# Mutating an antibody Fv against a bacterial GYD domain

The antibody covered a mostly helical, highly charged surface of its target, a bacterial protein of the GYD domain superfamily. Lysines, arginines and glutamates made up most of this patch.

Target sequence: MPTYVMLSKLTEAGRKTVKKKPARTKEVNKEIEAMGGKVLAQYAVLGPYDYISVVEARDNETIARISMELGSRGTVEIMTLAAVSL

Starting Fv: VH: QVQLVQSGAEVKKPGASVKVSCKASGYTFTRHYINWVRQAPGQGLEWMGWISPFSGATNYAQKVQGRVTMTADTSTSTAYMDLRSLRSDDTAVYYCARELPPELGDGLDVWGQGTTVTVSS VL: DIVMTQTPLSLSVTPGQPASISCKSSQSLQTSGGENYLYWYLQKPGQPPQLLIYKASNRFSGVPDRFSGSGSGTDFTLKISRVEAEDVGIYYCMQTLEVPYTFGQGTKVEIK

Computed backbone of the complex, before any changes:
Amino acid sequence: MPTYVMLSKLTEAGRKTVKKKPARTKEVNKEIEAMGGKVLAQYAVLGPYDYISVVEARDNETIARISMELGSRGTVEIMTLAAVSL
Amino acid sequence: QVQLVQSGAEVKKPGASVKVSCKASGYTFTRHYINWVRQAPGQGLEWMGWISPFSGATNYAQKVQGRVTMTADTSTSTAYMDLRSLRSDDTAVYYCARELPPELGDGLDVWGQGTTVTVSS
Amino acid sequence: DIVMTQTPLSLSVTPGQPASISCKSSQSLQTSGGENYLYWYLQKPGQPPQLLIYKASNRFSGVPDRFSGSGSGTDFTLKISRVEAEDVGIYYCMQTLEVPYTFGQGTKVEIK
């Protein structure tokens, strides 16, 4: 199955949500899995993004649907990269 | 059809505990946080905390921190609020309330009917 | 904690006339995306609160269009364009921007 890298940046609303509901990130990961994405690895990072998630999904349409669903909530902005194994 | 049905009224003495139940129906129980809000006689609304039925994560208002335990049983779709070391100023109607879907924020869209807890000597 | 202040605390209205309730927060409830984490509730006599308005200005499902919310930041208003007998009760504003979630003191609306 294809692999994708999701670079996530919290919005101000997202930062407020994480502060008041710190378990929410783990809950969102399980929602990703229910939409057909397998989270292989995830990191909180320093710099212009807040999280990096390595996700397997069946195809571009699946990962695009996941990205759009998460982004539509207004808590995160996502840049999704298609990845190839080296 | 979305409903929260709470357990019946309770009369307690100071120092006792009370456990209020909140049975959910008509929706996927694990997809919404449950909040507890109380209202003393003739007073306004006071938020007590919330629980995620999905993860078991909780947040309690500071005023009740250390005296309250919120739990959820996903097999029965029931949330519980256990308040210990009761005082007369805990006399109130206790409500459970469901949070809105994430895209609509954290507002409370469905409320239980309320459970009256009276603490008297 | 974010303090929510409602005015007036009591309001007596002739049937069919408009009513307006103010809610002020001790800090901004608005995010950079422009959304306001402010909610309006009506508690009719002997009933639990019911949601009227979410995110400051959106009518909840089944709420009559005579109810409208407006405002942003720290200043919010609930308007009832024509008060009916069934609108009697106590109105609360609530914020969920931060825990603890906090309510205004309530505004009692009654028919004169």
């Amino acid at each position: 199955m294809p692999t994708y890298v999701m670079l996530s940046k919290l919005t101000e609303a997202g930062r407020k949500t994480v502060k008041k509901k710190p378990a929410r990130t783990k809950e969102v990961n399980k929602e990703i899995e229910a939409m057909g994405g397998k989270v292989l690895a995830q990191y909180a990072v320093l710099g212009p993004y807040d999280y990096i998630s390595v996700v397997e999904a069946r195809d571009n349409e699946t990962i695009a649907r996941i990205s759009m669903e998460l982004g539509s909530r207004g808590t995160v902005e996502i840049m999704t990269l298609a990845a190839v194994s080296l | 059809q979305v409903q929260l049905v709470q357990s019946g009224a309770e009369v307690k003495k100071p120092g006792a505990s009370v456990k209020v139940s909140c049975k959910a129906s008509g929706y996927t129980f694990t997809r919404h946080y449950i909040n507890w809000v109380r209202q003393a006689p003739g007073q306004g609304l006071e938020w007590m905390g919330w629980i995620s039925p999905f993860s078991g994560a909780t947040n309690y208002a500071q005023k009740v921190q250390g005296r309250v335990t919120m739990t959820a049983d996903t097999s029965t779709s029931t949330a519980y609020m256990d308040l210990r070391s009761l005082r007369s100023d805990d006399t109130a109607v206790y409500y459970c309330a469901r949070e809105l879907p994430p895209e609509l924020g954290d507002g409370l869209d469905v409320w239980g009917q309320g459970t009256t807890v009276t603490v008297s000597s | 904690d974010i303090v929510m202040t409602q005015t007036p605390l009591s309001l007596s209205v002739t049937p069919g006339q408009p009513a307006s309730i103010s809610c002020k927060s001790s800090q901004s409830l608005q995010t950079s995306g422009g959304e306001n984490y402010l909610y309006w509730y009506l508690q009719k006599p002997g009933q639990p609160p019911q949601l009227l308005i979410y995110k400051a200005s959106n009518r909840f499902s089944g709420v009559p269009d005579r109810f409208s919310g407006s405002g942003s930041g720290t200043d919010f208003t609930l308007k009832i364009s024509r008060v009916e007998a069934e609108d009697v009760g106590i109105y609360y504003c609530m914020q969920t921007l931060e825990v603890p979630y906090t309510f205004g003191q309530g505004t009692k609306v009654e028919i004169k």

All structures here were modeled, and the effects on binding were estimated from them without experimental testing. Residues are numbered sequentially along each chain, not by an antibody numbering scheme.

At the start, the heavy chain contacted target K20, K21, E27 and K30, and the light chain contacted target E12, A13, K16 and K20. Each trial was built on the running best and compared with it.

## Trial 1. Light-chain L97D

Light-chain L97, in CDR-L3, rested against target K16. Changing it to aspartate was predicted to be beneficial, and the variant became the running best. D97 formed a salt bridge with K16, and light-chain G33 gained a backbone hydrogen bond to target E12. A carboxylate probably suited the lysine's positive charge better than a hydrocarbon did.

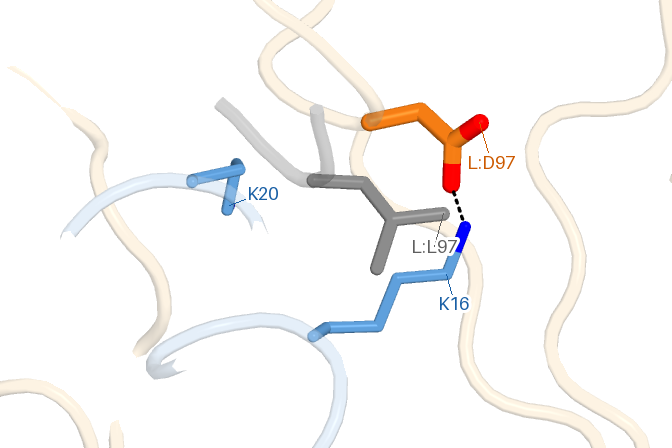
Light-chain L97D beside target K16 and K20, with the old side chain gray, the new one orange and target residues blue. Each close-up shows one of several predicted models, with close polar atoms joined by dashes; the text follows the consensus of the predictions, so the two can differ.

## Trial 2. Heavy-chain Y33Q, E99W and D106Y

Heavy-chain Y33, in CDR-H1, lay against target K21 and E27 and hydrogen-bonded to the latter. In CDR-H3, E99 formed a salt bridge with target K21, and D106 with both K20 and K21. Together the mutations were predicted to be strongly deleterious. The variant could not be placed reliably on the target, plausibly because so many polar contacts were removed at once.

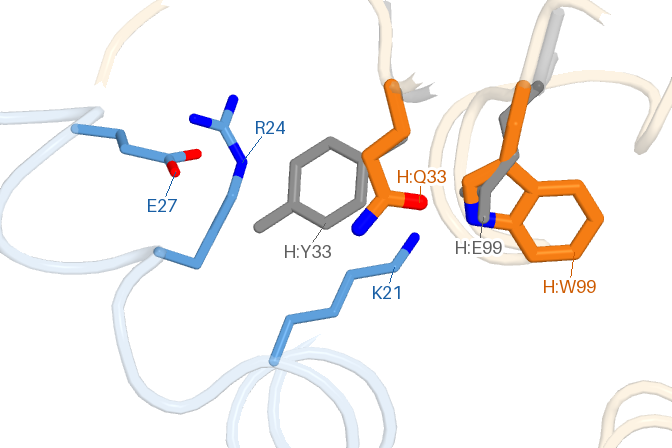
Heavy-chain Y33Q and E99W superimposed on the earlier pose, with target K21, R24 and E27.

## Trial 3. Light-chain G33D

The backbone of light-chain G33, in CDR-L1, hydrogen-bonded to target E12. Aspartate here was predicted to be neutral, so glycine stayed. D33 only grazed E12, suggesting that the backbone bond contributed little.

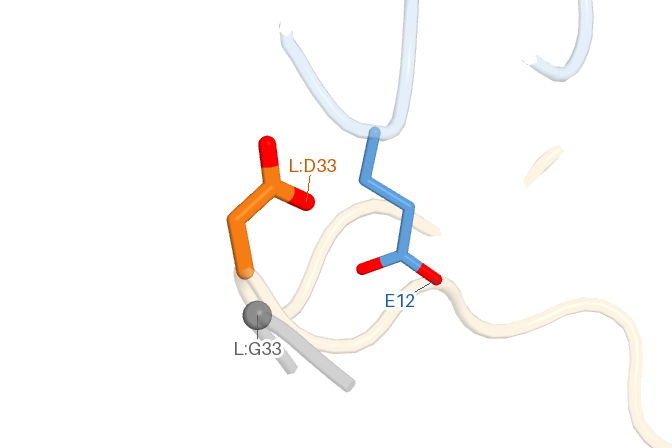
Light-chain G33D beside target E12.

## Trial 4. Heavy-chain S55N

Heavy-chain S55, in CDR-H2, sat against target E27 and hydrogen-bonded to it. The mutation to asparagine was predicted to be deleterious. N55 made only glancing contact with target A23 and E27, and the bond from light-chain G33 to target E12 also disappeared. The longer amide apparently could not reproduce the serine hydroxyl's bonding geometry.

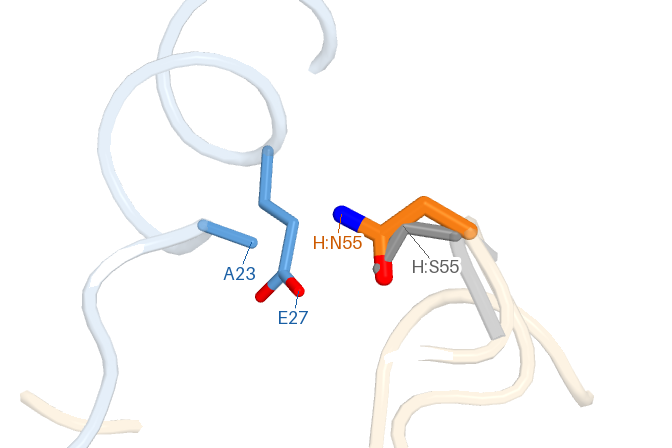
Heavy-chain S55N near target A23 and E27, with the old binder superimposed on the new pose.

## Trial 5. Heavy-chain E103D

Heavy-chain E103, in CDR-H3, leaned on target R73. Shortening it to aspartate had a neutral predicted effect and was not carried forward. D103 kept the contact. Neither acid formed a salt bridge with the arginine, which may explain why length mattered little.

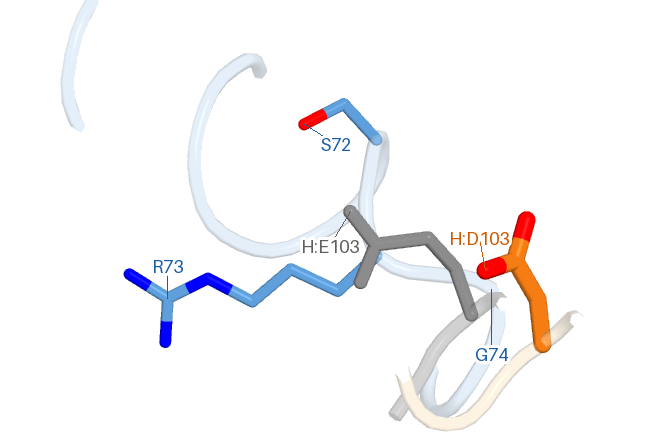
Heavy-chain E103D with target S72, R73 and G74.

## Trial 6. Light-chain D97T

Light-chain D97 was paired with target K16 in a salt bridge. Threonine in its place was predicted to be deleterious, and aspartate was retained. T97 merely brushed target K16 and K20. With both leucine and threonine faring worse than aspartate, negative charge was the likely advantage. A new contact between heavy-chain P102 and target T75 evidently did not compensate.

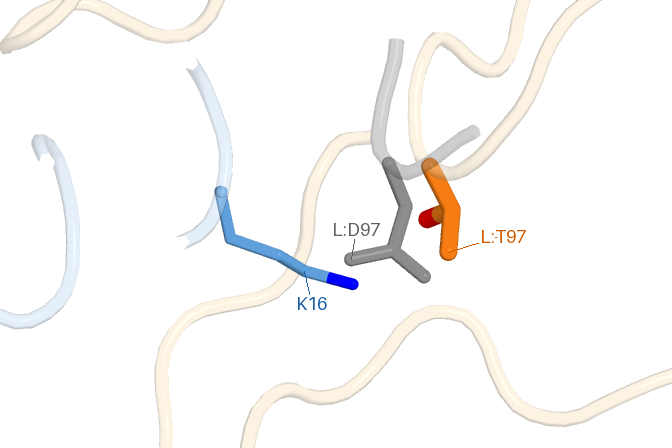
Light-chain D97T beside target K16.

## Trial 7. Light-chain G33Y

Tyrosine replaced light-chain G33, whose backbone bonded to target E12. The prediction was neutral, leaving the running best unchanged. The new ring lay against target E12 and A13, while light-chain T31 lost its contact with E12. The gains and losses may have canceled out.

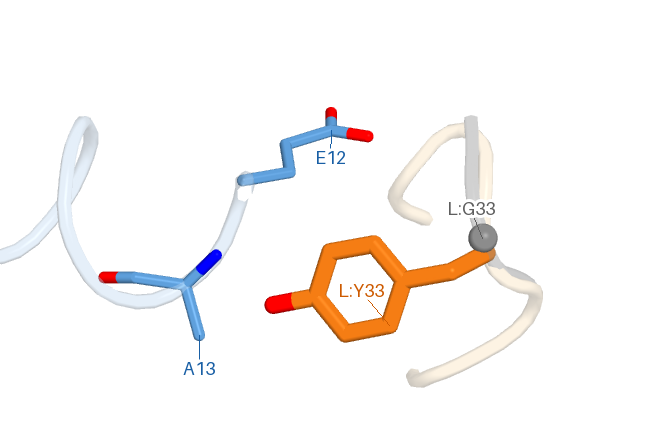
Light-chain G33Y with target E12 and A13.

## Trial 8. Heavy-chain P102Y and E103S, light-chain T31I

In CDR-H3, heavy-chain P102 skimmed target T17, R24, R73 and T75, while E103 rested on R73. Light-chain T31, in CDR-L1, touched target E12. The combination was predicted to be beneficial, and all three mutations entered the running best.

Heavy-chain Y102 packed against target R24 and R73 and hydrogen-bonded to R24, while S103 kept the R73 contact. Light-chain I31 spanned target E12, A13 and K16. Elsewhere, heavy-chain Y33 reached target R24, and light-chain G33 lost its backbone bond. Broader packing by the new tyrosine and isoleucine was a plausible cause, although this trial alone could not apportion the credit.

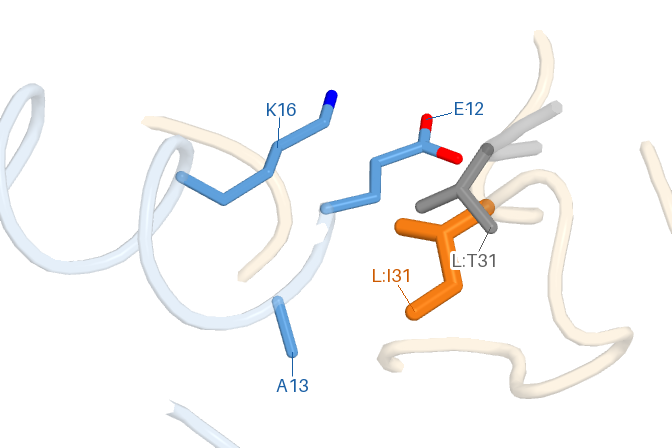
Light-chain T31I with target E12, A13 and K16.

## Trial 9. Heavy-chain S52Y and F54D, light-chain I31Y

In CDR-H2, heavy-chain S52 hydrogen-bonded to target E27, and F54 covered target E27 and K30. Light-chain I31 lay across target E12, A13 and K16. The predicted effect of mutating all three was strongly deleterious.

Heavy-chain D54 gained a salt bridge with K30, but Y52 touched E27 without bonding to it, and light-chain Y31 kept only A13. Heavy-chain S55 also lost its hold on E27, and heavy-chain Y33 lost target R24, although Y102 gained target T17. Losing both serine bonds to E27 may have outweighed the new ion pair.

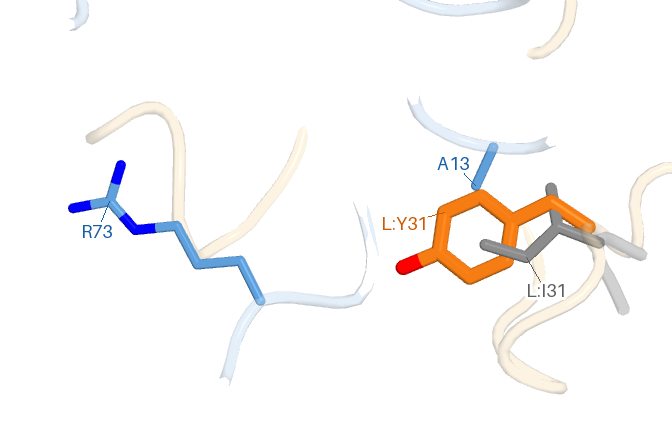
Light-chain I31Y with target A13 and R73, the old binder superimposed on the new pose.

## Trial 10. Heavy-chain S55N

Heavy-chain S55 still touched and hydrogen-bonded to target E27 in the running best. On this background, asparagine was predicted to be strongly deleterious. N55 again scarcely reached target A23 and E27, and this time heavy-chain Y33 lost contact with target R24. Both asparagine trials pointed to a need for a short hydrogen-bond donor here.

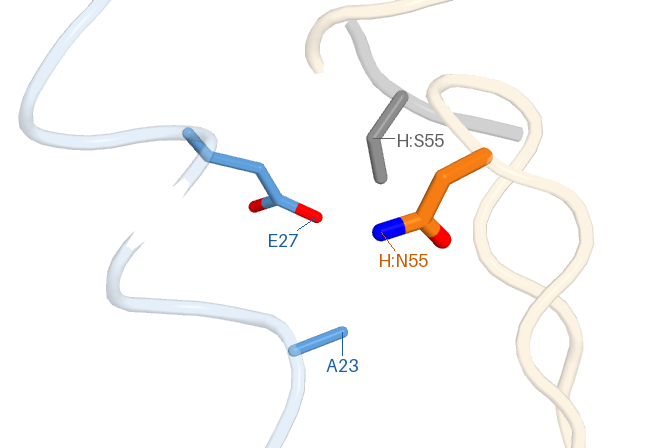
Heavy-chain S55N beside target A23 and E27.

## Trial 11. Light-chain I31T

Light-chain I31, which contacted target E12, A13 and K16, was returned to threonine. The reversion was predicted to be deleterious. T31 held E12 and K16 but lost A13. This isolated one mutation from trial 8 and indicated that isoleucine helped, probably by offering more nonpolar surface to the alanine's methyl group.

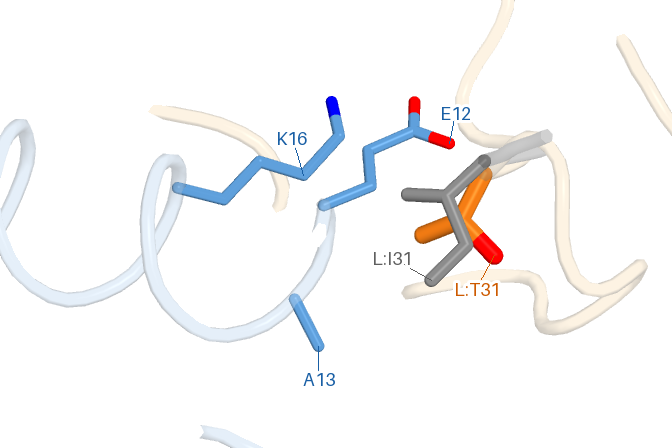
Light-chain I31T with target E12, A13 and K16.

## Trial 12. Light-chain I31S

Serine was next substituted for light-chain I31, over target E12, A13 and K16. The predicted effect was deleterious, so isoleucine remained. S31 made only marginal contact with E12 and K16 and was probably too small to cover the patch.

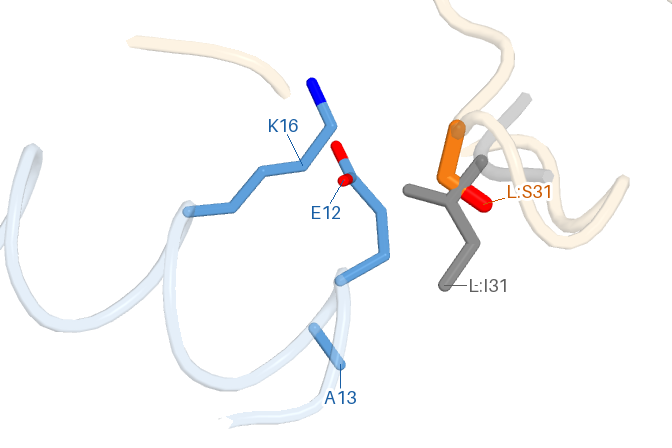
Light-chain I31S with target E12, A13 and K16.

## Trial 13. Heavy-chain F54L

The ring of heavy-chain F54 rested on target E27 and K30. Leucine was predicted to be beneficial and joined the running best. L54 preserved both contacts and added target E31. A branched aliphatic side chain may have fitted the carbon stems of these charged residues better than a flat ring.

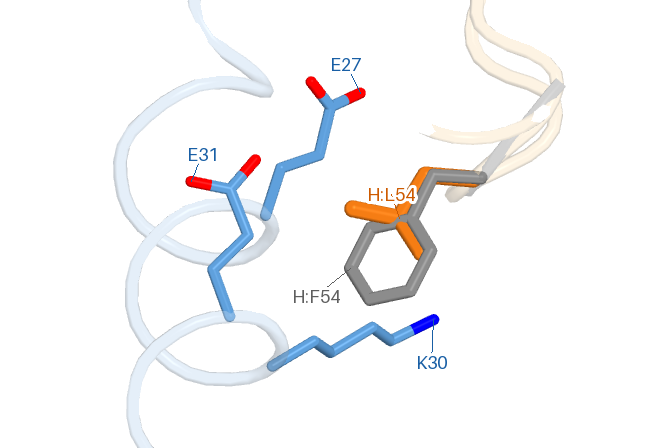
Heavy-chain F54L with target E27, K30 and E31.

## Trial 14. Heavy-chain Y33Q

Heavy-chain Y33 lay against target K21, R24 and E27, with a hydrogen bond to E27. On its own, the mutation to glutamine was predicted to be deleterious. Q33 retained only the K21 contact. Glutamine apparently lacked the breadth and reach that let tyrosine engage all three residues.

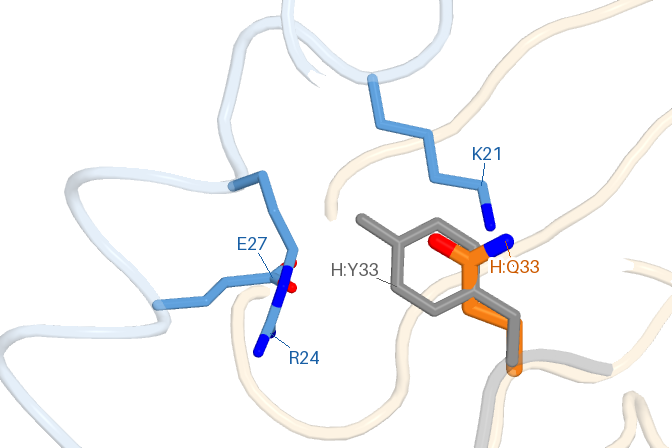
Heavy-chain Y33Q with target K21, R24 and E27.

## Trial 15. Heavy-chain Y33K, light-chain I31H and S32R

Heavy-chain Y33 engaged target K21, R24 and E27. Light-chain I31 covered target E12, A13 and K16, and its neighbor S32 made backbone and side-chain hydrogen bonds with E12. This set was predicted to be strongly deleterious, and no dependable binding arrangement emerged. Lost packing and added positive charge near the target's lysines could both have contributed.

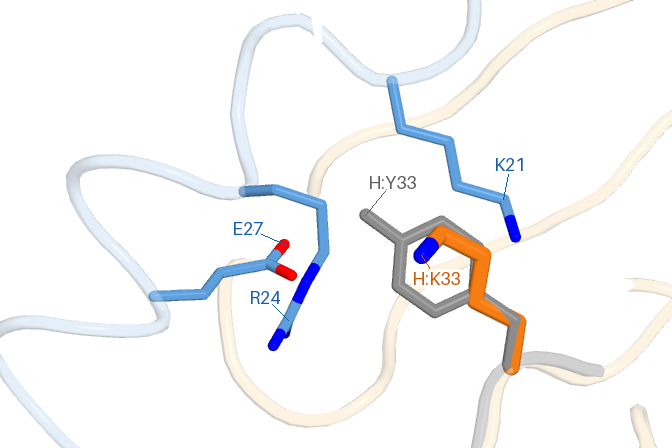
Heavy-chain Y33K superimposed on the earlier pose, with target K21, R24 and E27.

## Trial 16. Heavy-chain S55W and D106Q, light-chain Y101Q

Heavy-chain S55 bonded to target E27, and heavy-chain D106 formed salt bridges with target K20 and K21. Light-chain Y101, in CDR-L3, lightly touched the same lysines. A strongly deleterious effect was predicted for the three mutations together. The modeled complex was too uncertain to assign contacts, but crowding near E27 and removal of the aspartate's charge were possible causes.

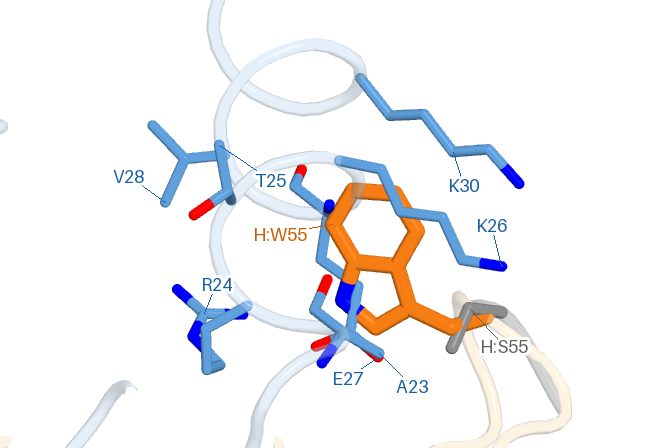
Heavy-chain S55W superimposed on the earlier pose, with target A23 through V28 and K30.

## Trial 17. Heavy-chain W50Q, light-chain I31R and T96Q

Heavy-chain W50, in CDR-H2, pressed against target K21. Light-chain I31 covered target E12, A13 and K16, and light-chain T96, in CDR-L3, made a backbone hydrogen bond with target K20. Replacing all three was predicted to be strongly deleterious. With no trustworthy placement of the antibody, the cause remained uncertain. Losing the tryptophan's surface or bringing arginine near K16 might have mattered.

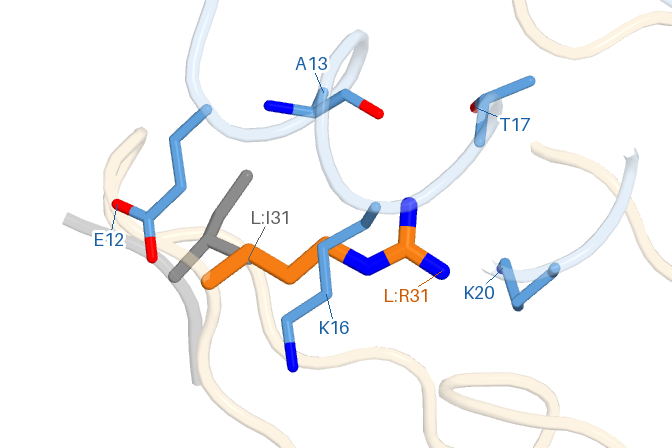
Light-chain I31R superimposed on the earlier pose, with target E12, A13, K16, T17 and K20.

## The overall best design

The design from trial 13 was the overall best, with a confidently modeled interface and a large predicted improvement over the start. It carried heavy-chain F54L, P102Y and E103S and light-chain T31I and L97D.

Final Fv: VH: QVQLVQSGAEVKKPGASVKVSCKASGYTFTRHYINWVRQAPGQGLEWMGWISPLSGATNYAQKVQGRVTMTADTSTSTAYMDLRSLRSDDTAVYYCARELPYSLGDGLDVWGQGTTVTVSS VL: DIVMTQTPLSLSVTPGQPASISCKSSQSLQISGGENYLYWYLQKPGQPPQLLIYKASNRFSGVPDRFSGSGSGTDFTLKISRVEAEDVGIYYCMQTDEVPYTFGQGTKVEIK

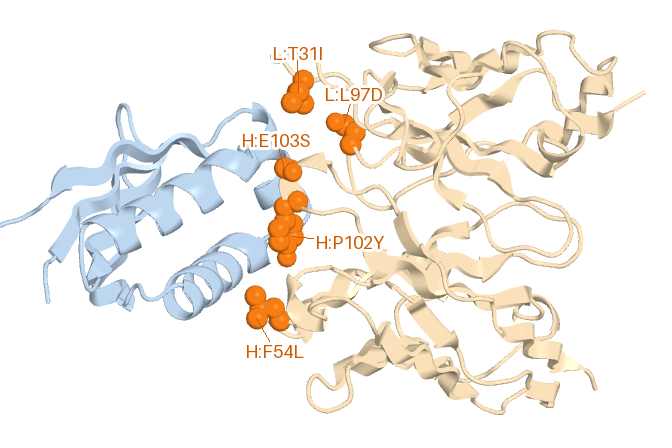
The final complex, with the target pale blue, the binder pale orange and side chains that differ from the start as orange spheres.

## What the predictions favored

At the target's lysines K16, K20 and K21, the predictions favored acidic partners. The clearest case was light-chain D97 opposite K16. Heavy-chain E99 and D106 supplied the other salt bridges, supported by heavy-chain W50 and light-chain T96, although these four were mutated only in combinations.

Around target E27, the preferred arrangement was a cluster of hydroxyl groups: tyrosine at heavy-chain 33, serine at heavy-chain 55 and, less certainly, serine at heavy-chain 52. Light-chain S32 similarly bonded to target E12.

Even on this charged surface, branched hydrophobic residues were favored at light-chain 31 (isoleucine) and heavy-chain 54 (leucine). Heavy-chain Y102 covered target R24 and R73, but its contribution was never isolated. Light-chain 33 and heavy-chain 103 tolerated the substitutions tried.

The predictions argued against removing the charge at light-chain 97, or placing small polar residues at light-chain 31 or amides at heavy-chain 33 and 55. Every combination that replaced a residue forming a hydrogen bond or salt bridge was predicted to be strongly deleterious. The favored route was to keep that polar network intact and extend the packing around it.